The target is a phosphatase from Bacillota.

Target sequence: MNKKGWLSQAGDTIIFDMDGTLIDSVGVWNDVDAALIKELGGPEEDPSFTQRRRDELLTRFRADDDPYVSYCGELGKIYHSDKSGRDIMKRRYEIAQDFLVNRVDYKEGAPELIKKLASLGKTLVISTTTKRANMEVYRTKNRNIREKAPVDKYFVKIYTREDAERIKPDPQIHEKLLAEMGKKPEDCFIFEDSLIGVRAAKAAGIPVAAIYDKYSDAEREEINALADMTFDSSADVLKNM

Starting minibinder sequence: RKEFDKLSKREKVRFLRDFLRKHKDLARRIAARIGYDQDMLDSLIFPGDDFDPDFFDPEDLDDLYDMYEAMKMML

Folding the sequences together gives this model.
């Protein structure tokens, strides 16, 4: 398939993955950890250092009753907090909630792409492996999504983790979408960012484009080989319509 | 899945731990895409020989099993 003029090759139904495709959410736990560490009085940290230190500390505490509480307690010690490991754990989950509501945002060009496709009369659907509770936050509470392109305004149907017994790369969620909406694979076009998503689309027989997300860099070669086309961003998708 | 469901909770956790540990980078990538709690995943991957299977509730076991199945398709 040819990236340039891709819209003429797509059917009437455009299917979007959510996390990493439309929204910048794949790295959210790294951002939560960075905010927690800053709240404890620590420095700005590189997310890969934070993850390596967490791995090392969890290994150190492997014999404790709750190694993760011990890990959080150790962060407290490092940054001279008087909070317990359990209290630090609780704070971390509270920060995560704030990120889902206030900080997760559309990726570059995504609101404009959604609006453009809708104006052209395309049927827009979300097909994601994320849980319904997270989608409800994005639908009803997330400030950026509601302001820039409300989900309920533009998407006629949302398929979540609960709609299938097997998750991507199994095609089941897409197969249920096709059956329920009365669509053939060739009537649809999928946007994805991940290898599991591209494999699910190919297994469903649906044409798929990969939109760049840095958290898929480890899988880049396979994504490029398997996807029908690739784009640097939703803005790049718009440019090539 | 039927054979997995016959296992005791301790056997379920051990089975998932042994598999996910062997492929921890893939497990993390999949967890990030499905929104599974990275802390819960790390609690399974990094504990030594002592672990408390009661730390994981039935929903955790379902999510982790789904990840196991997805990982098998990737491998």
């Amino acid at each position: 398939m040819n990236k340039k003029g891709w819209l003429s090759q797509a059917g009437d139904t455009i299917i979007f993955d959510m996390d990493g495709t439309l929204i910048d959410s794949v790295g959210v736990w790294n951002d939560v950890d960075a905010a927690l560490i800053k709240e404890l009085g620590g420095p700005e940290e590189d997310p890969s250092f934070t993850q390596r230190r967490r791995d090392e500390l969890l290994t150190r505490f492997r014999a404790d009753d709750d190694p993760y509480v011990s890990y959080c307690g150790e962060l407290g010690k490092i940054y001279h907090s008087d909070k317990s490991g359990r209290d630090i754990m609780k704070r971390r989950y509270e920060i995560a909630q704030d990120f889902l509501v206030n900080r997760v945002d559309y990726k570059e060009g995504a609101p404009e792409l959604i609006k453009k496709l809708a104006s052209l009369g395309k049927t827009l659907v979300i097909s994601t492996t994320t849980k319904r509770a997270n989608m409800e936050v994005y639908r009803t509470k997330n400030r950026n999504i509601r302001e820039k392109a409300p989900v309920d305004k533009y998407f006629v149907k949302i398929y979540t983790r609960e709609d299938a017994e097997r998750i991507k790369p199994d095609p089941q969620i897409h197969e249920k979408l096709l059956a329920e909406m009365g669509k053939k694979p060739e009537d649809c076009f999928i946007f994805e960012d991940s290898l599991i998503g591209v494999r699910a689309a190919k297994a469903a027989g649906i044409p798929v484009a990969a939109i760049y997300d840095k958290y898929s860099d480890a899988e880049r070669e396979e994504i490029n080989a398997l996807a029908d086309m690739t784009f640097d961003s939703s803005a790049d998708v718009l440019k090539n319509m | 899945r039927k054979e997995f469901d016959k296992l005791s909770k301790r056997e379920k956790v051990r089975f998932l731990r042994d598999f996910l540990r062997k492929h921890k980078d893939l497990a993390r990538r999949i967890a990030a895409r499905i929104g599974y709690d990275q802390d819960m995943l790390d609690s399974l991957i990094f504990p030594g020989d002592d672990f408390d299977p009661d730390f994981f509730d039935p929903e955790d076991l379902d999510d982790l099993y789904d990840m196991y199945e997805a990982m098998k398709m990737m491998l």

All structures and binding effects described here are computed predictions, and none has been measured.

## Mutant 1: position 70

A to K at position 70 is predicted to be strongly deleterious. In the starting design, this alanine in binder helix 5 rests against target I167. The mutant cannot be placed reliably on the target, so its contacts are unknown, but a long, charged side chain probably does not fit where a methyl group sat. The starting sequence remains the working design.

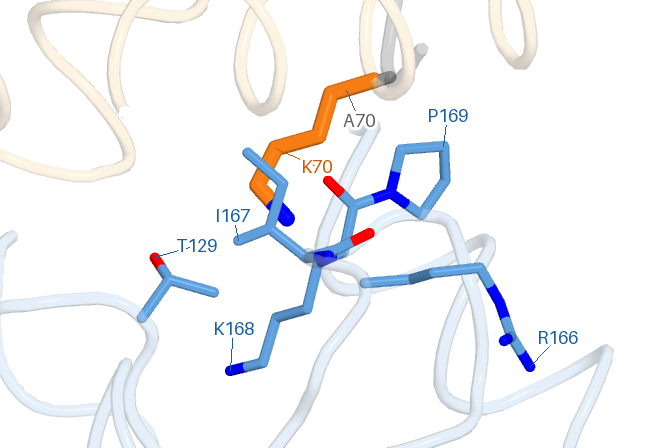
A to K at position 70, overlaid on the earlier design's pose near target I167, K168 and P169, with the old side chain gray, the new one orange and target residues blue. Each close-up shows one of several predicted models, with close polar atoms joined by dashes; the text follows the consensus of the predictions, so the two can differ.

## Mutant 2: position 33

With R to T at position 33, the design is much less likely to bind, by the model. The arginine reaches from binder helix 3 along target V26, S194 and I196, forming a salt bridge with D193 and a hydrogen bond to S216. No dependable binding mode emerges for the mutant. Threonine presumably lacks the reach and charge this site calls for, and the arginine stays.

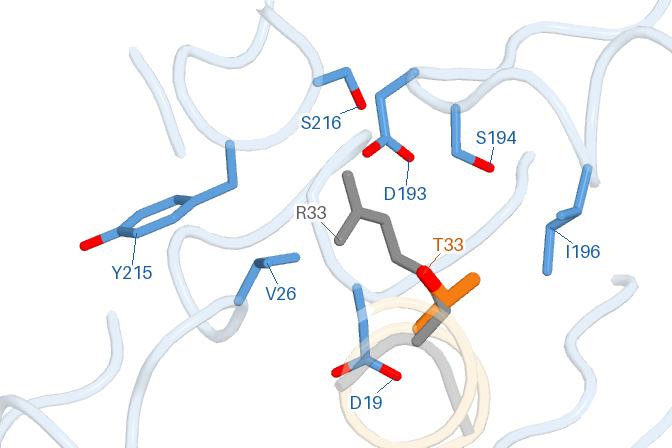
R to T at position 33, with target V26, D193, S194, I196 and S216.

## Mutant 3: position 73

M to Y at position 73 underperforms in silico. The methionine, in binder helix 5, lies against target P169 and D170 and has a backbone hydrogen bond with target R199. The mutant's placement is uncertain, though a rigid aromatic ring may follow this surface less well than a flexible chain. The mutation is dropped.

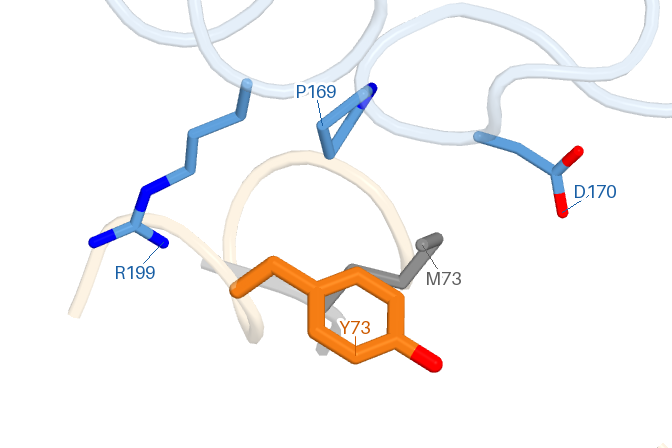
M to Y at position 73, beside target P169, D170 and R199.

## Mutant 4: position 32

A to M at position 32 is predicted to stabilize the complex. Alanine in binder helix 3 only grazes target V26, whereas methionine settles against both V26 and Y215, probably burying more nonpolar surface. Elsewhere, binder R33 gains a salt bridge with target D213, and binder D37 gains contact with target W29 and a salt bridge with R92. This mutant becomes the working design.

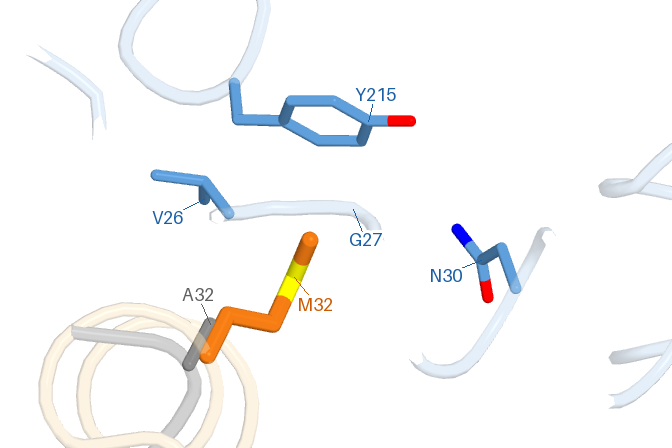
A to M at position 32, with target V26, G27, N30 and Y215.

## Mutant 5: position 32

The mutant with M to V at position 32 is expected to be a much weaker binder. Valine still meets target V26 but falls short of Y215. Binder R33 gains a backbone hydrogen bond with target T130 while losing S194 and D213, and binder I34 leaves target T129. Nonpolar character alone seems insufficient without methionine's length, so M32 is kept.

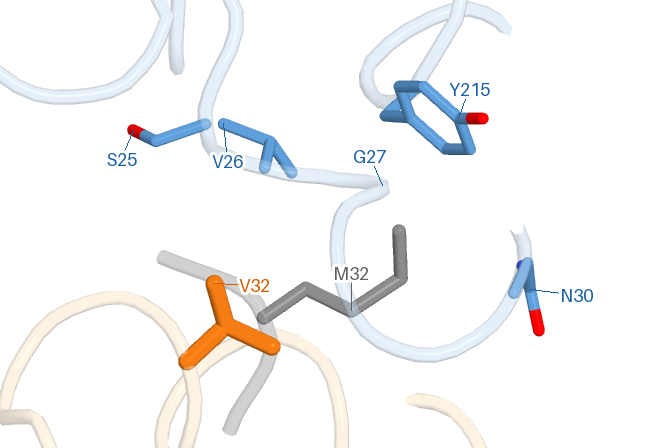
M to V at position 32, near target V26 and Y215.

## Mutant 6: position 32

M to S at position 32 is predicted to destabilize the complex severely. Serine makes only glancing contact with target V26 and none with Y215, and the interactions that binder R33 and D37 gained alongside methionine disappear. Alanine, valine and serine all miss Y215, which suggests that reaching this target ring matters. The working design retains methionine.

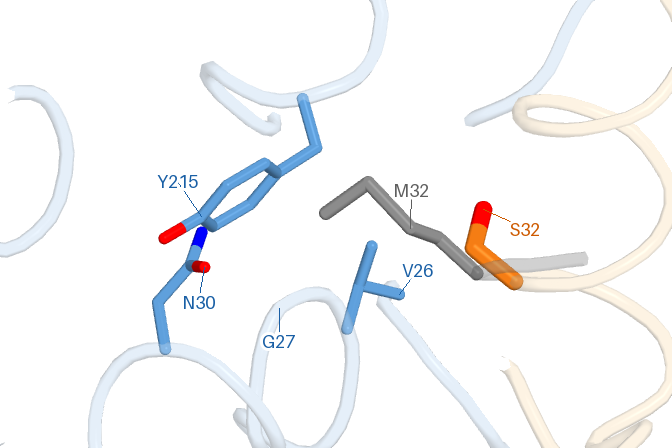
M to S at position 32, with target V26, N30 and Y215.

## Mutant 7: position 35

G to M at position 35 underperforms by a wide margin in silico. The glycine sits in a binder loop, just brushing target W29, and the model finds no trustworthy arrangement for the mutant. There may be no room for a side chain here, or the loop may need a backbone shape that glycine adopts most easily. Glycine stays.

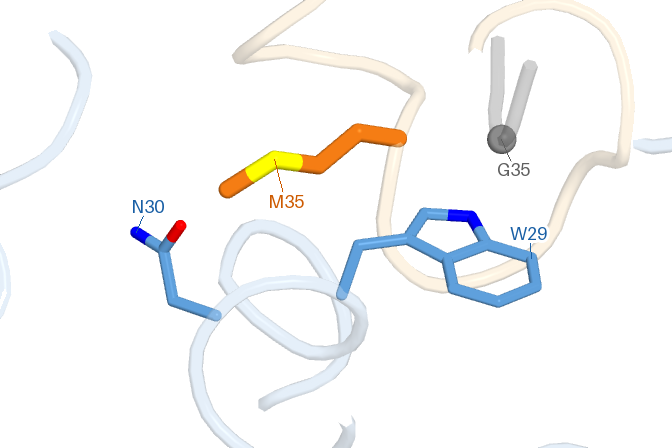
G to M at position 35, superimposed on the earlier design's pose beside target W29 and N30.

## Mutant 8: position 43

S to N at position 43 is predicted to be neutral. Serine in binder helix 4 lightly touches target Y68, and asparagine extends that faint contact to target D66 and P67. Binder D39 meanwhile loses its packing against target R92. Neither small polar residue appears to contribute much here, and the working design keeps serine.

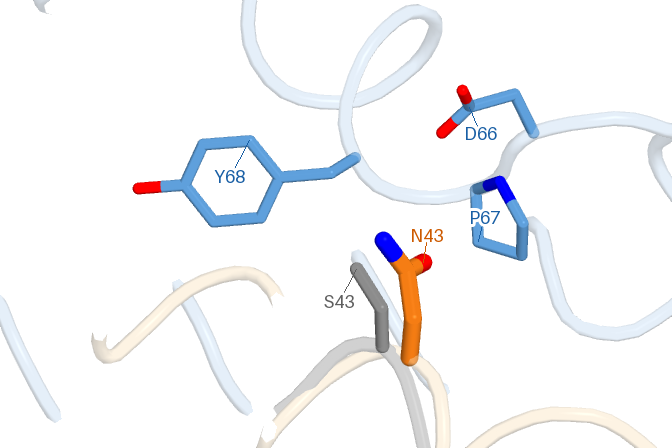
S to N at position 43, with target D66, P67 and Y68.

## Mutant 9: position 70

A to W at position 70 makes the design far less likely to bind, by the model. Alanine's contact with target I167 gives way to a complex with no well-defined geometry. Tryptophan is uncharged yet fares badly, as lysine did, pointing to bulk as the likely problem. The mutation is discarded.

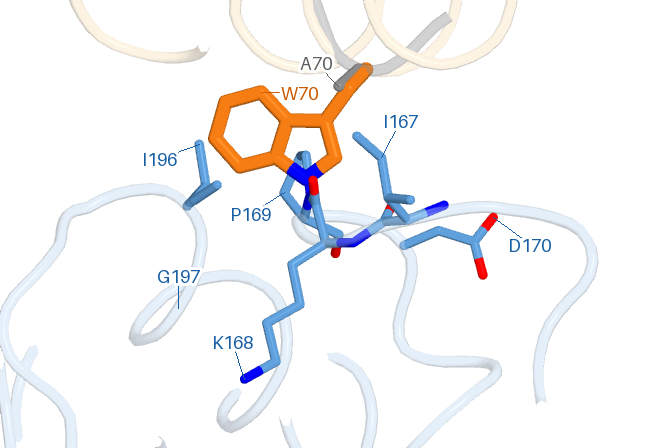
A to W at position 70, laid over the earlier design's pose near target I167, P169 and I196.

## Mutant 10: position 39

D to A at position 39 is predicted to be beneficial. The aspartate in binder helix 4 hydrogen bonds to target Y68 and pairs with target R92, but also sits near the like charge of target D33. Alanine gives up those polar bonds and nestles against target R54 and Y68.

Binder M40 and F55 also come to rest on target Y68, and binder G35 gains a backbone hydrogen bond to target W29. In exchange, binder R33 loses its backbone bond to target T129, and binder D42 leaves target L58. Relief of repulsion and closer packing plausibly outweigh the losses. The working design now carries M32 and A39.

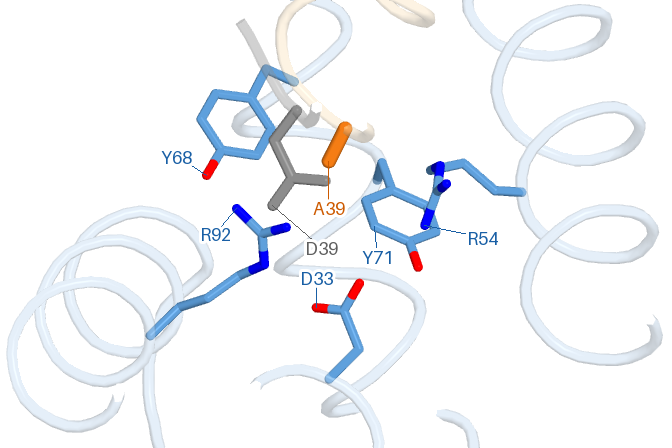
D to A at position 39, among target D33, R54, Y68 and R92.

## Mutant 11: position 36

Y to D at position 36 is expected to give a weaker binder. The tyrosine, in a binder loop, hardly meets target W29, while aspartate makes a backbone hydrogen bond to W29 and a salt bridge with target K131. Other contacts appear nearby, but binder A39, M40 and F55 lose their packing against target R54, Y68 and D66, respectively. Those losses may cost more than the new bonds return, although the contacts do not settle it. Tyrosine is retained.

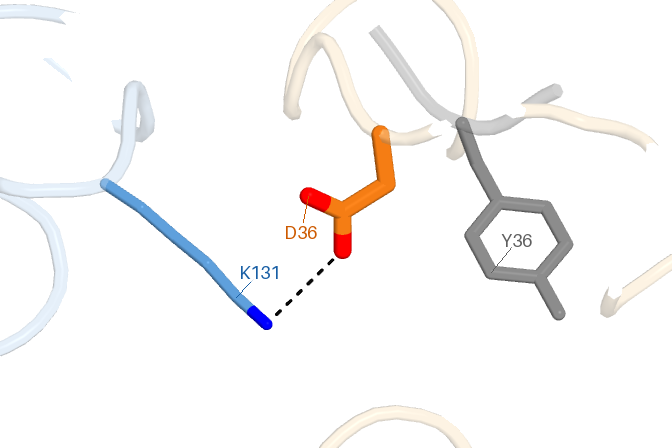
Y to D at position 36, with target K131.

## Mutant 12: position 28

R to L at position 28 is predicted to be highly deleterious. Arginine in binder helix 3 lies along target Q51 and forms a salt bridge with target D55; leucine finds no lasting partner. Binder R33 picks up target T129 and Y215, while binder D66 slips off target I167. The lost charge pair is the likeliest cause, and R28 stays.

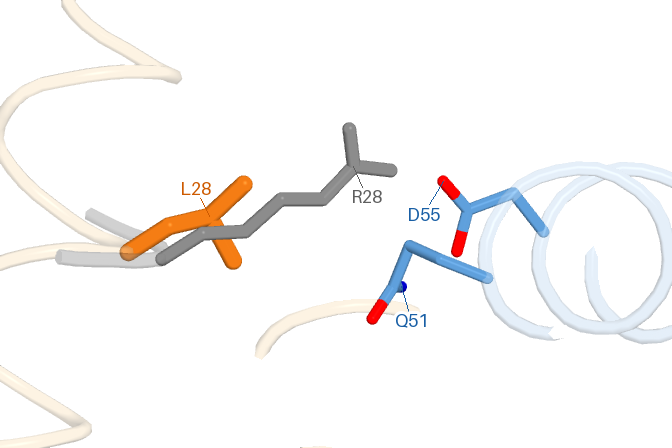
R to L at position 28, beside target Q51 and D55.

## Mutant 13: position 33

R to E at position 33 is predicted to destabilize the complex greatly. Backbone hydrogen bonds form with target T129 and T130, but arginine's packing, its hydrogen bond to target S216 and its salt bridge with D193 are gone. A negative charge now sits close to target D17 and D193. Together with the threonine result, this suggests that the acidic site needs a long, positive side chain. The working design is unchanged.

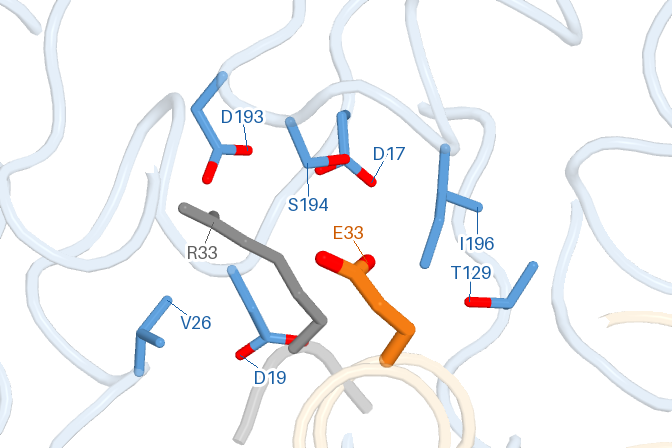
R to E at position 33, among target D17, D19, T129 and D193.

## Mutant 14: position 70

A to E at position 70 underperforms badly in silico. The small contact with target I167 is again replaced by an unresolved binding mode. Positive, aromatic and negative replacements all fare poorly, and the simplest reading is that helix 5 lies too close to the target to admit a large residue. Alanine is kept.

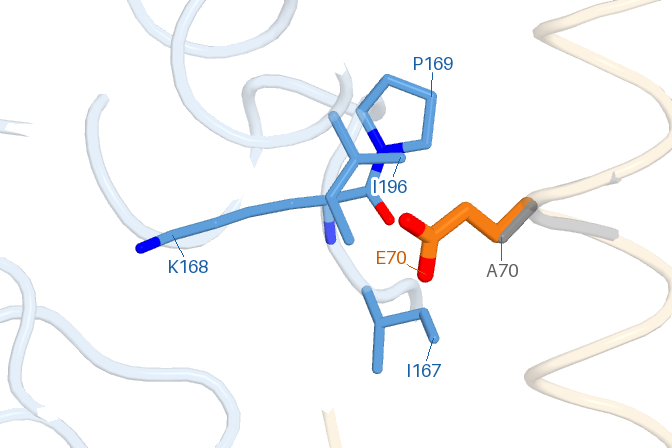
A to E at position 70, overlaid on the earlier design's pose with target I167, K168, P169 and I196.

## Mutant 15: position 37

With D to V at position 37, the mutant is expected to be a far weaker binder. This binder loop aspartate leans on target W29, hydrogen bonds to target Y68 and Y93, and forms a salt bridge with R92. The mutant's position on the target is unreliable, but valine's side chain can make none of those polar bonds, which probably explains the drop. D37 remains.

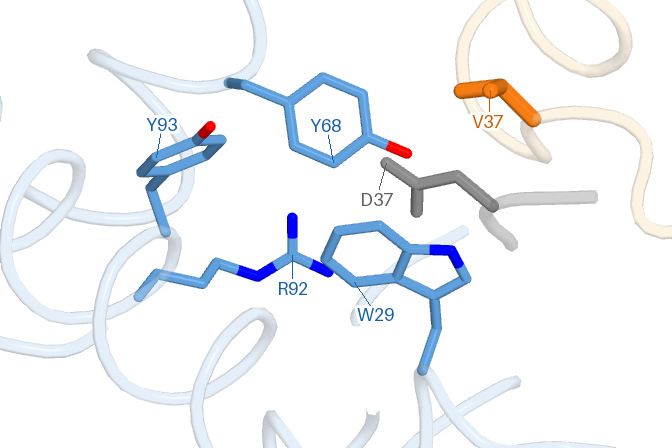
D to V at position 37, with target W29, Y68, R92 and Y93.

## Mutant 16: position 42

By the model, D to Y at position 42 leaves the design much less likely to bind. Aspartate in binder helix 4 hydrogen bonds to target Q51 and pairs with target R54, despite the nearby negative charge of D55. Tyrosine instead touches and hydrogen bonds to D55. Binder F46 gains target T59, but binder G35 and D37 lose their links to target W29, and D37 its salt bridge with target R92. Removing a repulsion apparently cannot repay these losses, so the aspartate stays.

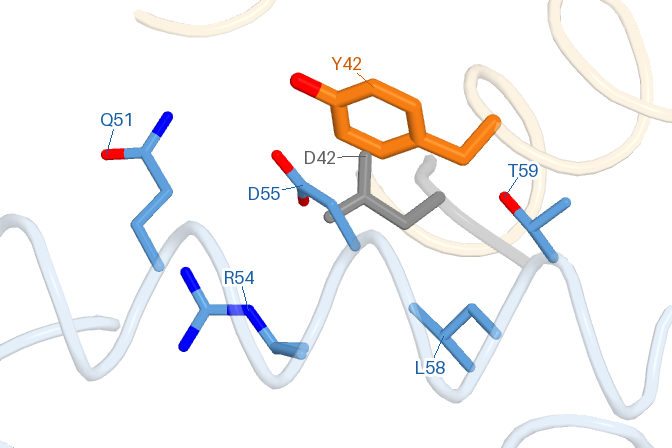
D to Y at position 42, near target Q51, R54, D55 and T59.

## Mutant 17: position 47

P to A at position 47 outperforms the working design in silico. Proline in this binder loop rests on target P67, whereas alanine only skims target R62, and binder D37 gains packing against target Y68. The contacts do not clearly explain the gain; release from proline's backbone constraint may help the loop settle. A47 joins M32 and A39 in the working design.

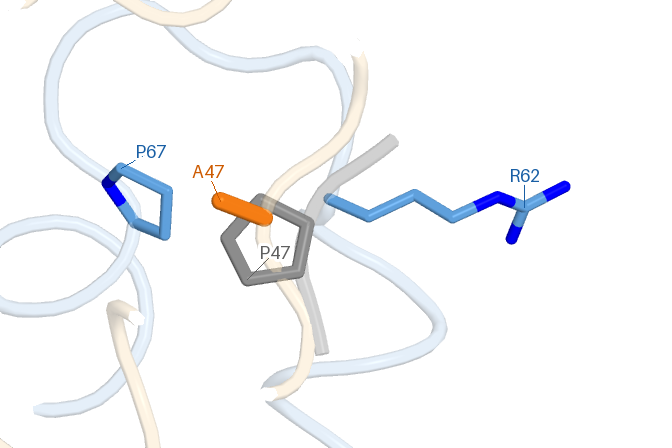
P to A at position 47, with target R62 and P67.

## Mutant 18: position 55

F to H at position 55 is predicted to leave binding about the same. Phenylalanine in this binder loop contacts target D66, Y68 and M89. Histidine keeps D66 and Y68, losing M89 but adding a hydrogen bond to D66, while binder R28 and D42 gain packing against target Q51 and R54, respectively. The exchange seems roughly even, and phenylalanine is retained.

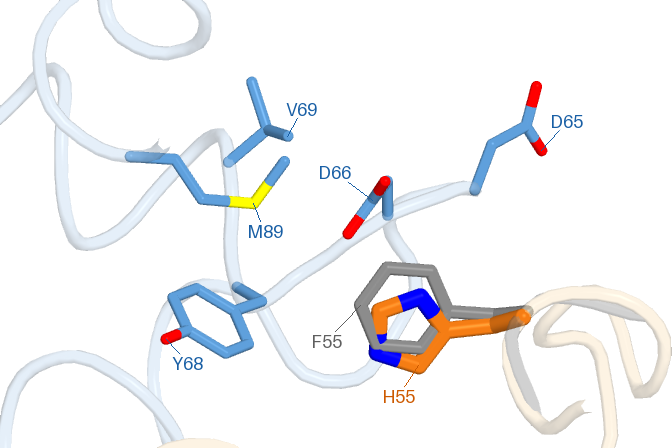
F to H at position 55, beside target D66, Y68 and M89.

## The final design

The best design overall combines A to M at position 32, D to A at position 39 and P to A at position 47. It is expected to be a much stronger binder than the starting design, and its interface is modelled with confidence.

Final sequence: RKEFDKLSKREKVRFLRDFLRKHKDLARRIAMRIGYDQAMLDSLIFAGDDFDPDFFDPEDLDDLYDMYEAMKMML

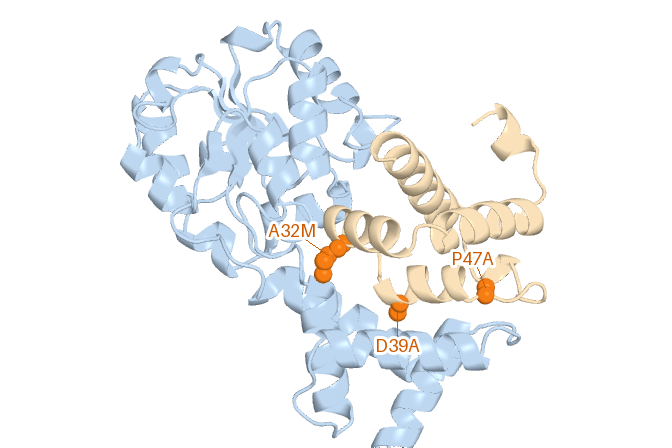
The whole final complex, with the target pale blue, the binder pale orange and the side chains that differ from the start as orange spheres.

## What this target wants from a binder

The predictions favor matched charges at the main anchors. Binder R28 pairs with target D55, and binder R33 reaches target D193 and S216. Binder D37 engages target R92, Y68 and Y93, while binder D42 engages target R54 and Q51. Every replacement tried at these positions is predicted to weaken binding sharply.

Around these anchors, the model prefers a long, flexible nonpolar residue at binder position 32, spanning target V26 and Y215, and methionine over tyrosine at 73. It favors small residues elsewhere on the binder: glycine at 35, alanine at 39 near target D33 and Y68, alanine over proline at 47, and alanine at 70 against target I167. Asparagine at 43 and histidine at 55 are tolerated without gain.

The predictions argue against bulk at binder positions 35 and 70, short side chains at 32, and negative charge at 33, 36 or 39. They also suggest judging each salt bridge by its surroundings, since the design improves in silico on losing one at position 39 and declines on gaining one at 36.